Side-chain swaps in a minibinder for ribosomal protein bS6

The target is the bacterial small ribosomal subunit protein bS6.

Target sequence: MEERLYDLIFICRPATPEEEIKKIITALEHTCAEKGGKIEKVEQWGTRKLAYRVAKHREGMYVYFQIKTTHGELISELERRLRVQDAVIKYLTIRLDEDLKRQQKLTRRRDKRAGRRSRRQAAAGEHAAAAS

Starting binder sequence: QYDLRPFIRDGSPEAAARLMEYVGDFYEERNLPPREAFDEFLREIRPKISPAAALYATKLFNAFLANQ

Predicted complex (target, then binder):
């Protein structure tokens, strides 16, 4: 029984009151608790531009969740709850665990060969050109 | 104009949010439909970002479009 890892992002109308955003966050946290989801991260990213205009808005207030669960139906339920929220103009979900496993395999193989990674990029990613 | 440093590493959620801003700017600058804007944007930046970041960006954008 393997846990799956998801990023879930929802976007609220500009100037949505913080208390309204917190209520939505709390509702999602409650849903995760009820259905056995584990919340790894919750972050509010503030107002950012959108890829295109949604409901007359070119920007929105982003909220990010990272969730582990053994059941994909949790994600569908979270999306349903976001869909009915008047403040939420967009939501989206990305499943990460398959990509993480592939990246872990590649990292392990490279570490065996040379350890070129400089111990997990402690220097904050300035090595992209060297990662040939 | 675009800060691609977050994309040089593995795709991150913060990079994802920045991507949406950049695609939006690209779309407005070029007056293109969103899918065409993303395809052209990705083609332009792909040599400058990791394959993992490109994959994440593609998944993120597809998910964004799906909730039209």

Every structure and binding effect described here is computed, not measured.

1. Q: What does R9K do in the binder's first helix? A: It is predicted to leave binding about the same. Neither arginine nor lysine makes a steady contact with the target, and the positive charge is preserved. Binder Q68 lets go of target Y52 at no apparent cost. The starting design remains the best design so far.

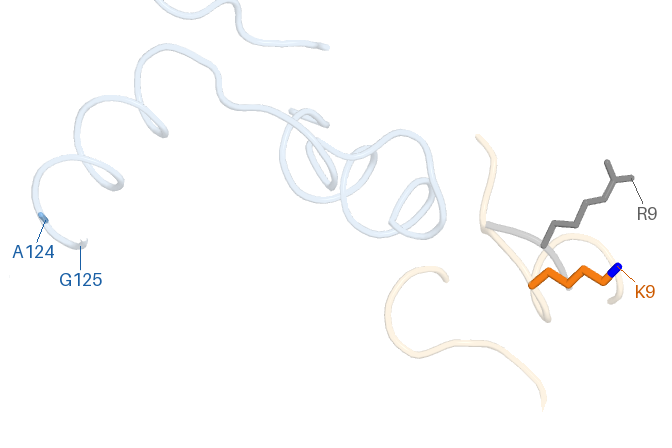
R9K is shown with the old side chain in gray, the new one in orange and target A124 and G125 in blue. Only one of the repeated predictions is pictured each time, with dashes for its possible hydrogen bonds; the text follows the consensus of the predictions, so the two can differ.

2. Q: How does E14F, in helix 2, fare? A: It comes out roughly level in the prediction. The glutamate rests against target W45, close to the like charge of target E43. Phenylalanine removes that charge and touches target W45 and R48, while binder Q68 loses its contact with target Y52. The chemistry looks friendlier, but the swap brings no clear gain and is dropped.

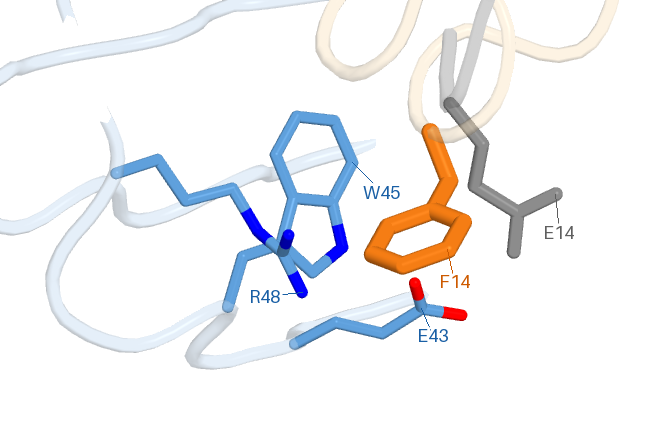
E14F is shown with target E43, W45 and R48.

3. Q: What about Q68S, at the binder's C-terminus? A: Predicted binding hardly changes. Glutamine lies against target Y52 and hydrogen-bonds to it, whereas the shorter serine only grazes target K90. The terminal contact therefore seems dispensable, and the starting design stays.

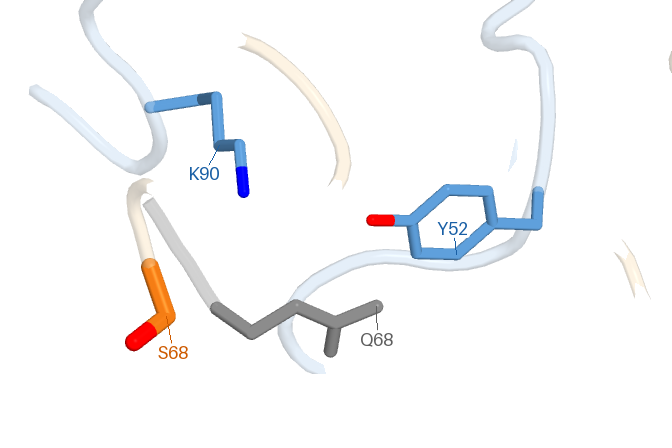
Q68S appears with target Y52 and K90.

4. Q: What follows from I8R in helix 1? A: This swap is predicted to boost binding greatly. Neither side chain has a steady target contact, so direct contacts do not explain the gain. Elsewhere, binder A52 meets target Q104, and binder L55 and Y56 meet target L100, while the salt bridge from binder K59 to target D99 is among the losses. The effect may be indirect, through how helix 4 sits. R8 is carried forward.

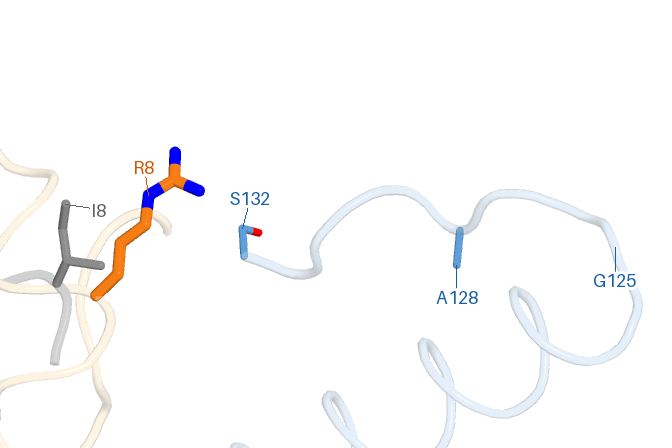
I8R is drawn with target G125, A128 and S132.

5. Q: How does A52N, in helix 4, compare with the best design so far? A: It comes out behind in the prediction. Alanine nestles against target Q103 and Q104, but asparagine only brushes Q103, and binder L55 and Y56 both lose target L100. The larger, polar side chain may keep this stretch of the target from settling close. A52 stays.

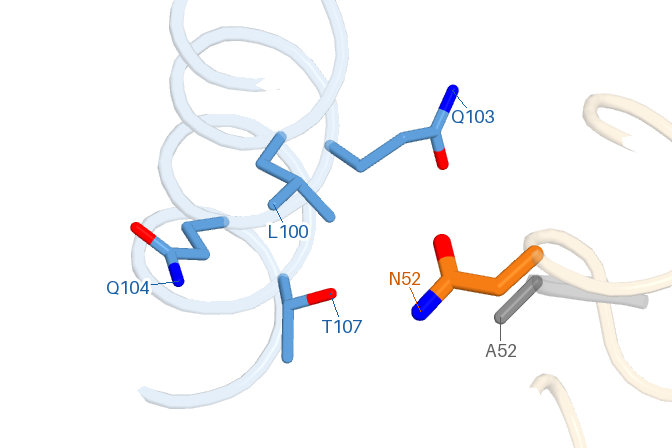
A52N is shown with target L100, Q103, Q104 and T107.

6. Q: What happens when A52S and Y56R are made together in helix 4? A: The pair is predicted to weaken binding sharply. Serine keeps target Q103 but loses Q104. The tyrosine hydrogen-bonds to target D7 and lies against D7, I94 and L100, whereas arginine forms a salt bridge with D7 and touches target L96. A charge pair may be a poor substitute for a ring that serves both polar and nonpolar neighbors, though the two effects cannot be separated. Neither swap is kept.

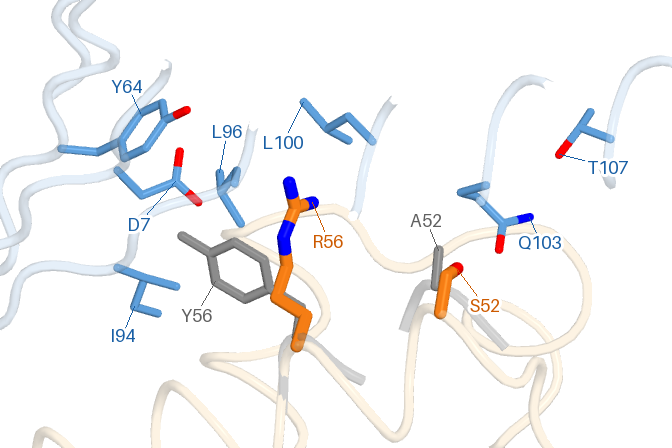
A52S and Y56R appear with target D7, I94, L96, L100 and Q103.

7. Q: What is the effect of E21Y in helix 2? A: It is predicted to diminish binding. Glutamate lies along target R48 and K49 and forms a salt bridge with R48, while tyrosine keeps only the K49 contact. Helix 4 also loses its contacts with target L100 and Q104. This positively charged patch probably prefers an acid to a neutral ring, and E21 is retained.

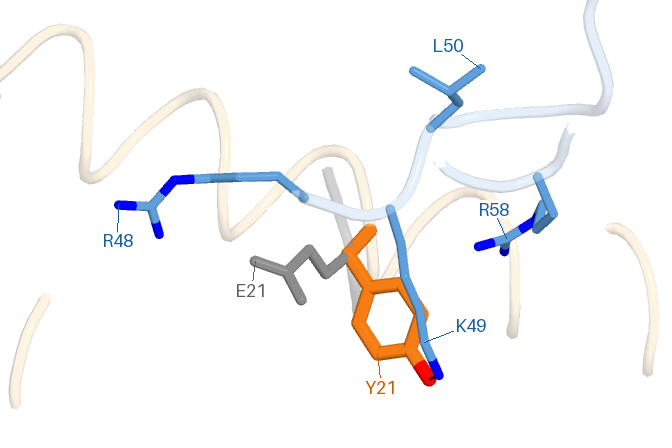
E21Y is drawn with target R48, K49, L50 and R58.

8. Q: How does a variant with R9T in helix 1 fare? A: It finishes about even in the prediction. In the best design so far, R9 forms a salt bridge with target D111, whereas the short, neutral threonine only skims target T107 and R110. That bridge apparently contributes little, as is common for charge pairs exposed to water. R9 stays.

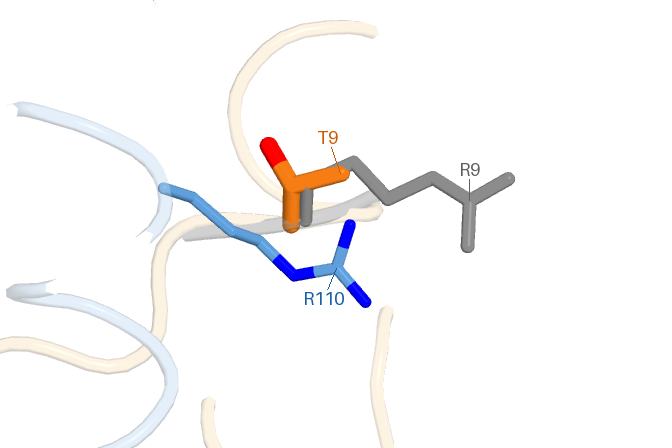
R9T is shown with target R110, with the old binder overlaid on the new pose.

9. Q: What does L60M do in helix 4? A: It is predicted to strengthen binding by a wide margin. Leucine touches the target's strand residues L92 and I94, and methionine touches only L92. Meanwhile binder F61 gains target Y52, and binder N67 moves its packing from target K90 to Y91. An unbranched, flexible side chain may let the helix settle better while keeping this spot nonpolar. M60 joins R8 in the best design so far.

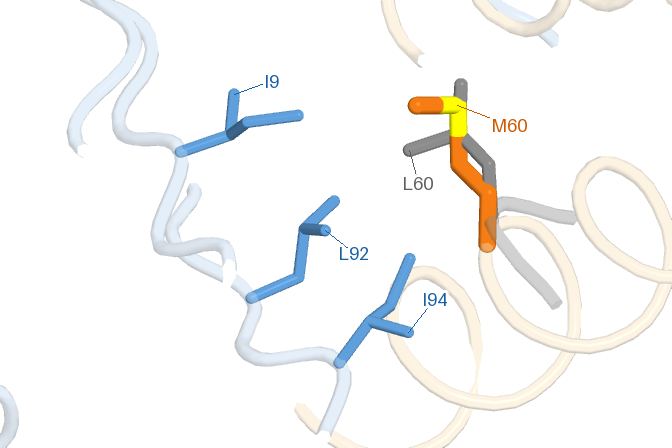
L60M appears with target I9, L92 and I94.

10. Q: What comes of pairing R9K in helix 1 with L65M in helix 4? A: Predicted binding is essentially unchanged. Lysine rests on target D111, where the arginine now only grazes target T107 and E126. Methionine lies against target Y52 just as leucine does. Each swap preserves the character of its side chain, which may explain the tie, and neither is adopted.

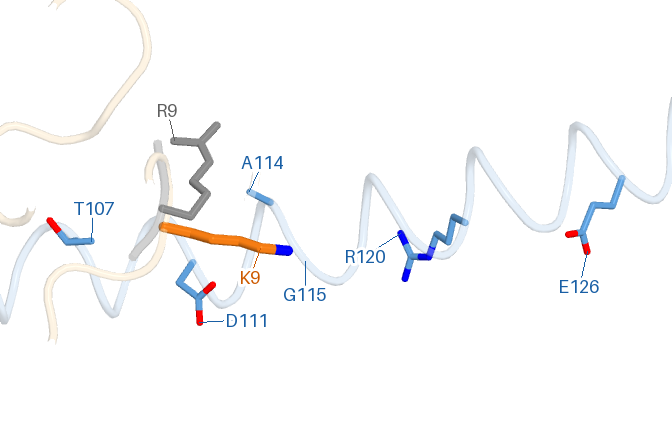
R9K is drawn with target residues including T107, D111 and E126.

11. Q: What about P34V in helix 3 together with S50N in a loop? A: This variant falls behind in the prediction. Valine keeps proline's contact with target Y52, while asparagine loses serine's faint touch on target T107. Binder G11 loses its backbone hydrogen bond to target Q104, and binder A52 parts from Q103 and Q104. Proline and serine often shape the starts of helices, so either swap could disturb the binder's own structure. Both are dropped.

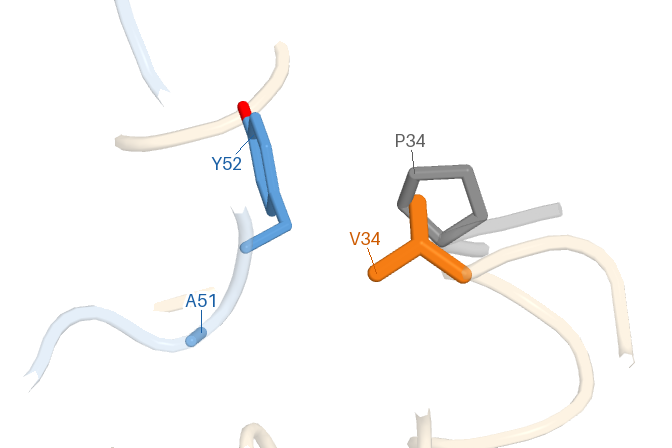
P34V is shown with target A51 and Y52.

12. Q: How does P13L, in helix 2, turn out? A: It is predicted to weaken binding. Proline sits against target W45 and Y64, and leucine keeps these while also reaching target D7 and I9. Binder Y56, however, stops packing against D7. The larger side chain may crowd the tyrosine, or the helix may miss proline's rigidity. Added contact need not mean a better fit, and P13 stays.

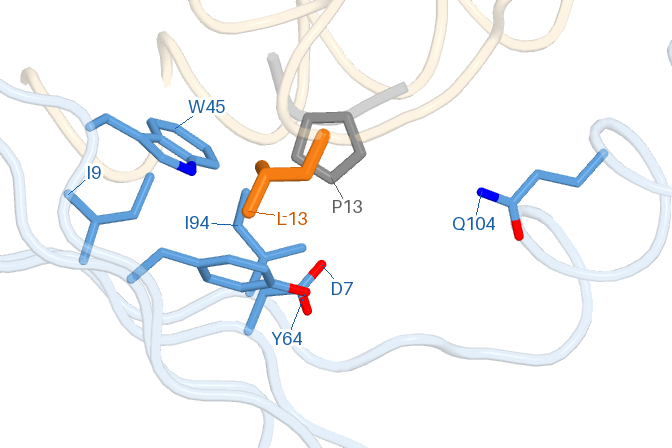
P13L appears with target D7, I9, W45 and Y64.

13. Q: What do F61Y and F64W do together in helix 4? A: They are predicted to diminish binding. At position 61, tyrosine keeps target A51 but loses Y52. At 64, tryptophan gives up target V54, adds L50, A51 and Y62, and gains a backbone hydrogen bond to Y52. Binder V23 comes away from target A51, and binder M60 from target L92. The extra bulk may displace useful neighbors, but neither swap is tested alone, and neither is kept.

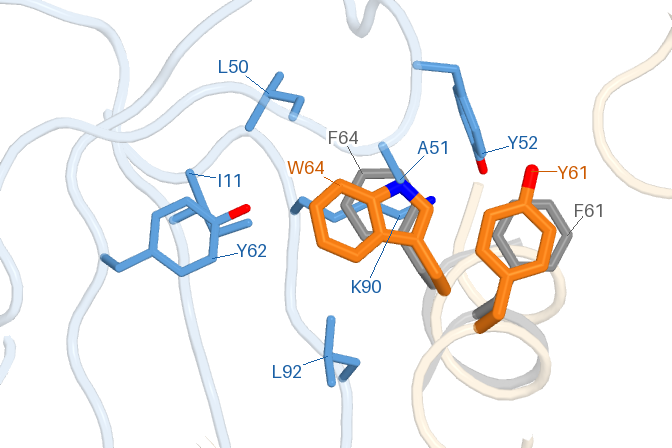
F61Y and F64W are drawn with target I11, L50, A51, Y52, Y62, K90 and L92.

14. Q: How does P13Y in helix 2 fare alongside Y56Q in helix 4? A: The variant comes out far behind in the prediction. Position 13 leaves target W45 and Y64 for D7 and I94, which binder Y56 otherwise covers. Glutamine at 56 loses the hydrogen bond to D7 and merely brushes target L96 and D99. Both original side chains seem well matched to their sites, though their shares of the loss are unknown. P13 and Y56 remain.

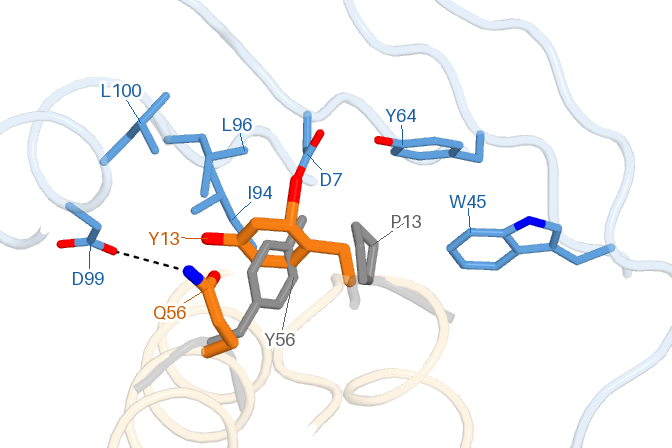
P13Y and Y56Q are shown with target D7, W45, Y64, I94, L96 and D99.

15. Q: What is the result of A17V in helix 2? A: The prediction puts it about level with the best design so far. Valine keeps alanine's contacts with target W45 and Y62 and adds R48, but binder P13 loses W45 and binder E14 loses R48. The gains and losses may cancel, and A17 is retained.

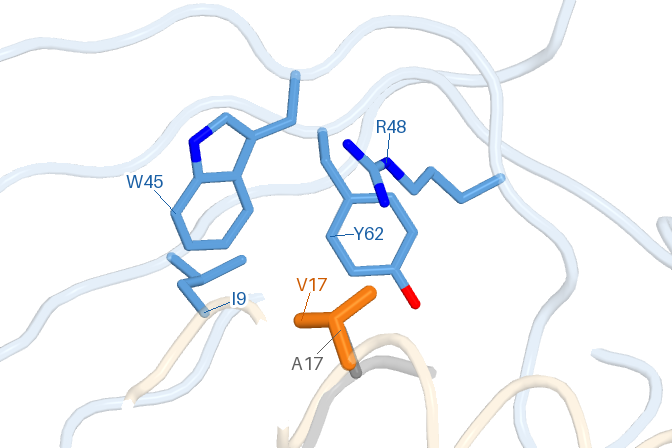
A17V appears with target I9, W45, R48 and Y62.

16. Q: What happens with L55V in helix 4? A: Binding is predicted to weaken. Leucine reaches target L100, whereas valine finds no lasting partner. The binder shifts on the target, with G11 losing its hydrogen bond to target Q104 and A52 losing target Q103 and Q104. Valine's shorter reach and lower preference for helices could both contribute. L55 stays.

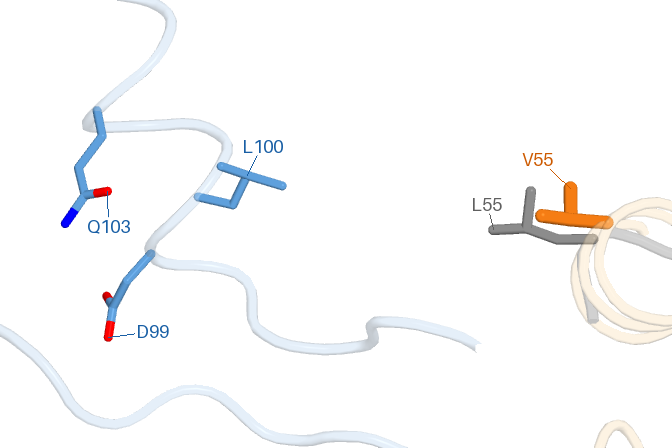
L55V is drawn with target D99, L100 and Q103.

17. Q: How does M60K, in helix 4, compare? A: It is predicted to diminish binding severely. Lysine gives up methionine's contact with target L92, touches I94 and forms a salt bridge with target D7, and the binder changes position. Placing a charge on this nonpolar strand surface probably costs more than the bridge returns. M60 is kept.

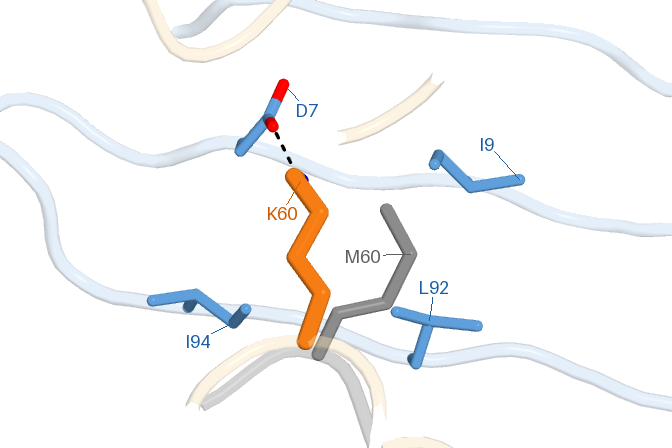
M60K is shown with target D7, I9, L92 and I94.

18. Q: What comes of G11H, in the loop after helix 1, combined with F64M in helix 4? A: The pair comes out ahead in the prediction. Histidine loses glycine's backbone hydrogen bond to target Q104 and makes no steady contact. Methionine sheds the ring's packing against target I11, Y52, V54 and K90 but keeps L92, and its backbone hydrogen-bonds to Y52 as well as K90. A slimmer, flexible side chain may fit more easily, although neither swap can be credited alone. Both are carried forward.

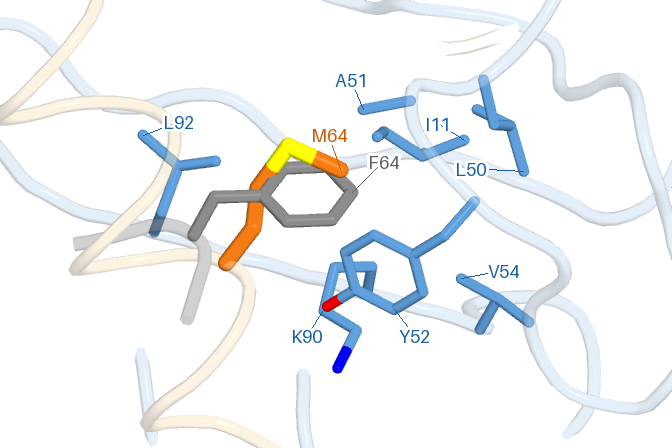
F64M appears with target I11, Y52, V54, K90 and L92.

The best design overall carries I8R, G11H, L60M and F64M. It comes out far ahead of the start in the prediction, and its interface is modelled with confidence.

Final binder sequence: QYDLRPFRRDHSPEAAARLMEYVGDFYEERNLPPREAFDEFLREIRPKISPAAALYATKMFNAMLANQ

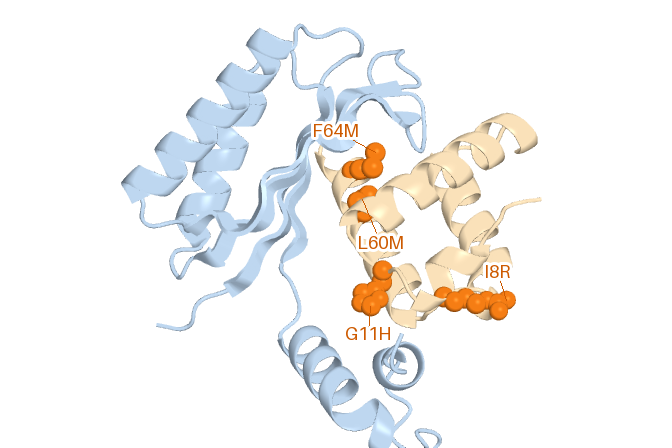
The final complex is shown with the target in pale blue, the binder in pale orange and the side chains that differ from the start as orange spheres.

The predictions favor a binder that covers the target's strands and adjoining loop with helices 2 and 4. On helix 2, that means a compact proline at 13 against target W45 and Y64, a small nonpolar residue at 17, and an acid at 21 for target R48 and K49. Binder D25 and E28 add salt bridges to target K49 and, for E28, R58, though neither is varied.

On helix 4, the predictions favor tyrosine at 56, between target D7 and I94, and a flexible, nonpolar methionine at 60 on target L92. Methionine at 64 is supported only in company with H11. Arginine at 8, alanine at 52 and leucine at 55 are also preferred, although none holds a steady target contact in the final model. Positions 9, 14, 65 and 68 tolerate the swaps tried.

The predictions argue against lysine at 60, tyrosine at 21, added bulk at 13, asparagine at 52 and valine at 55. On the weaker evidence of paired swaps, they also disfavor replacing Y56, enlarging the rings at 61 and 64, and combining P34V with S50N. A new salt bridge to target D7 does not rescue either variant that trades established packing for it.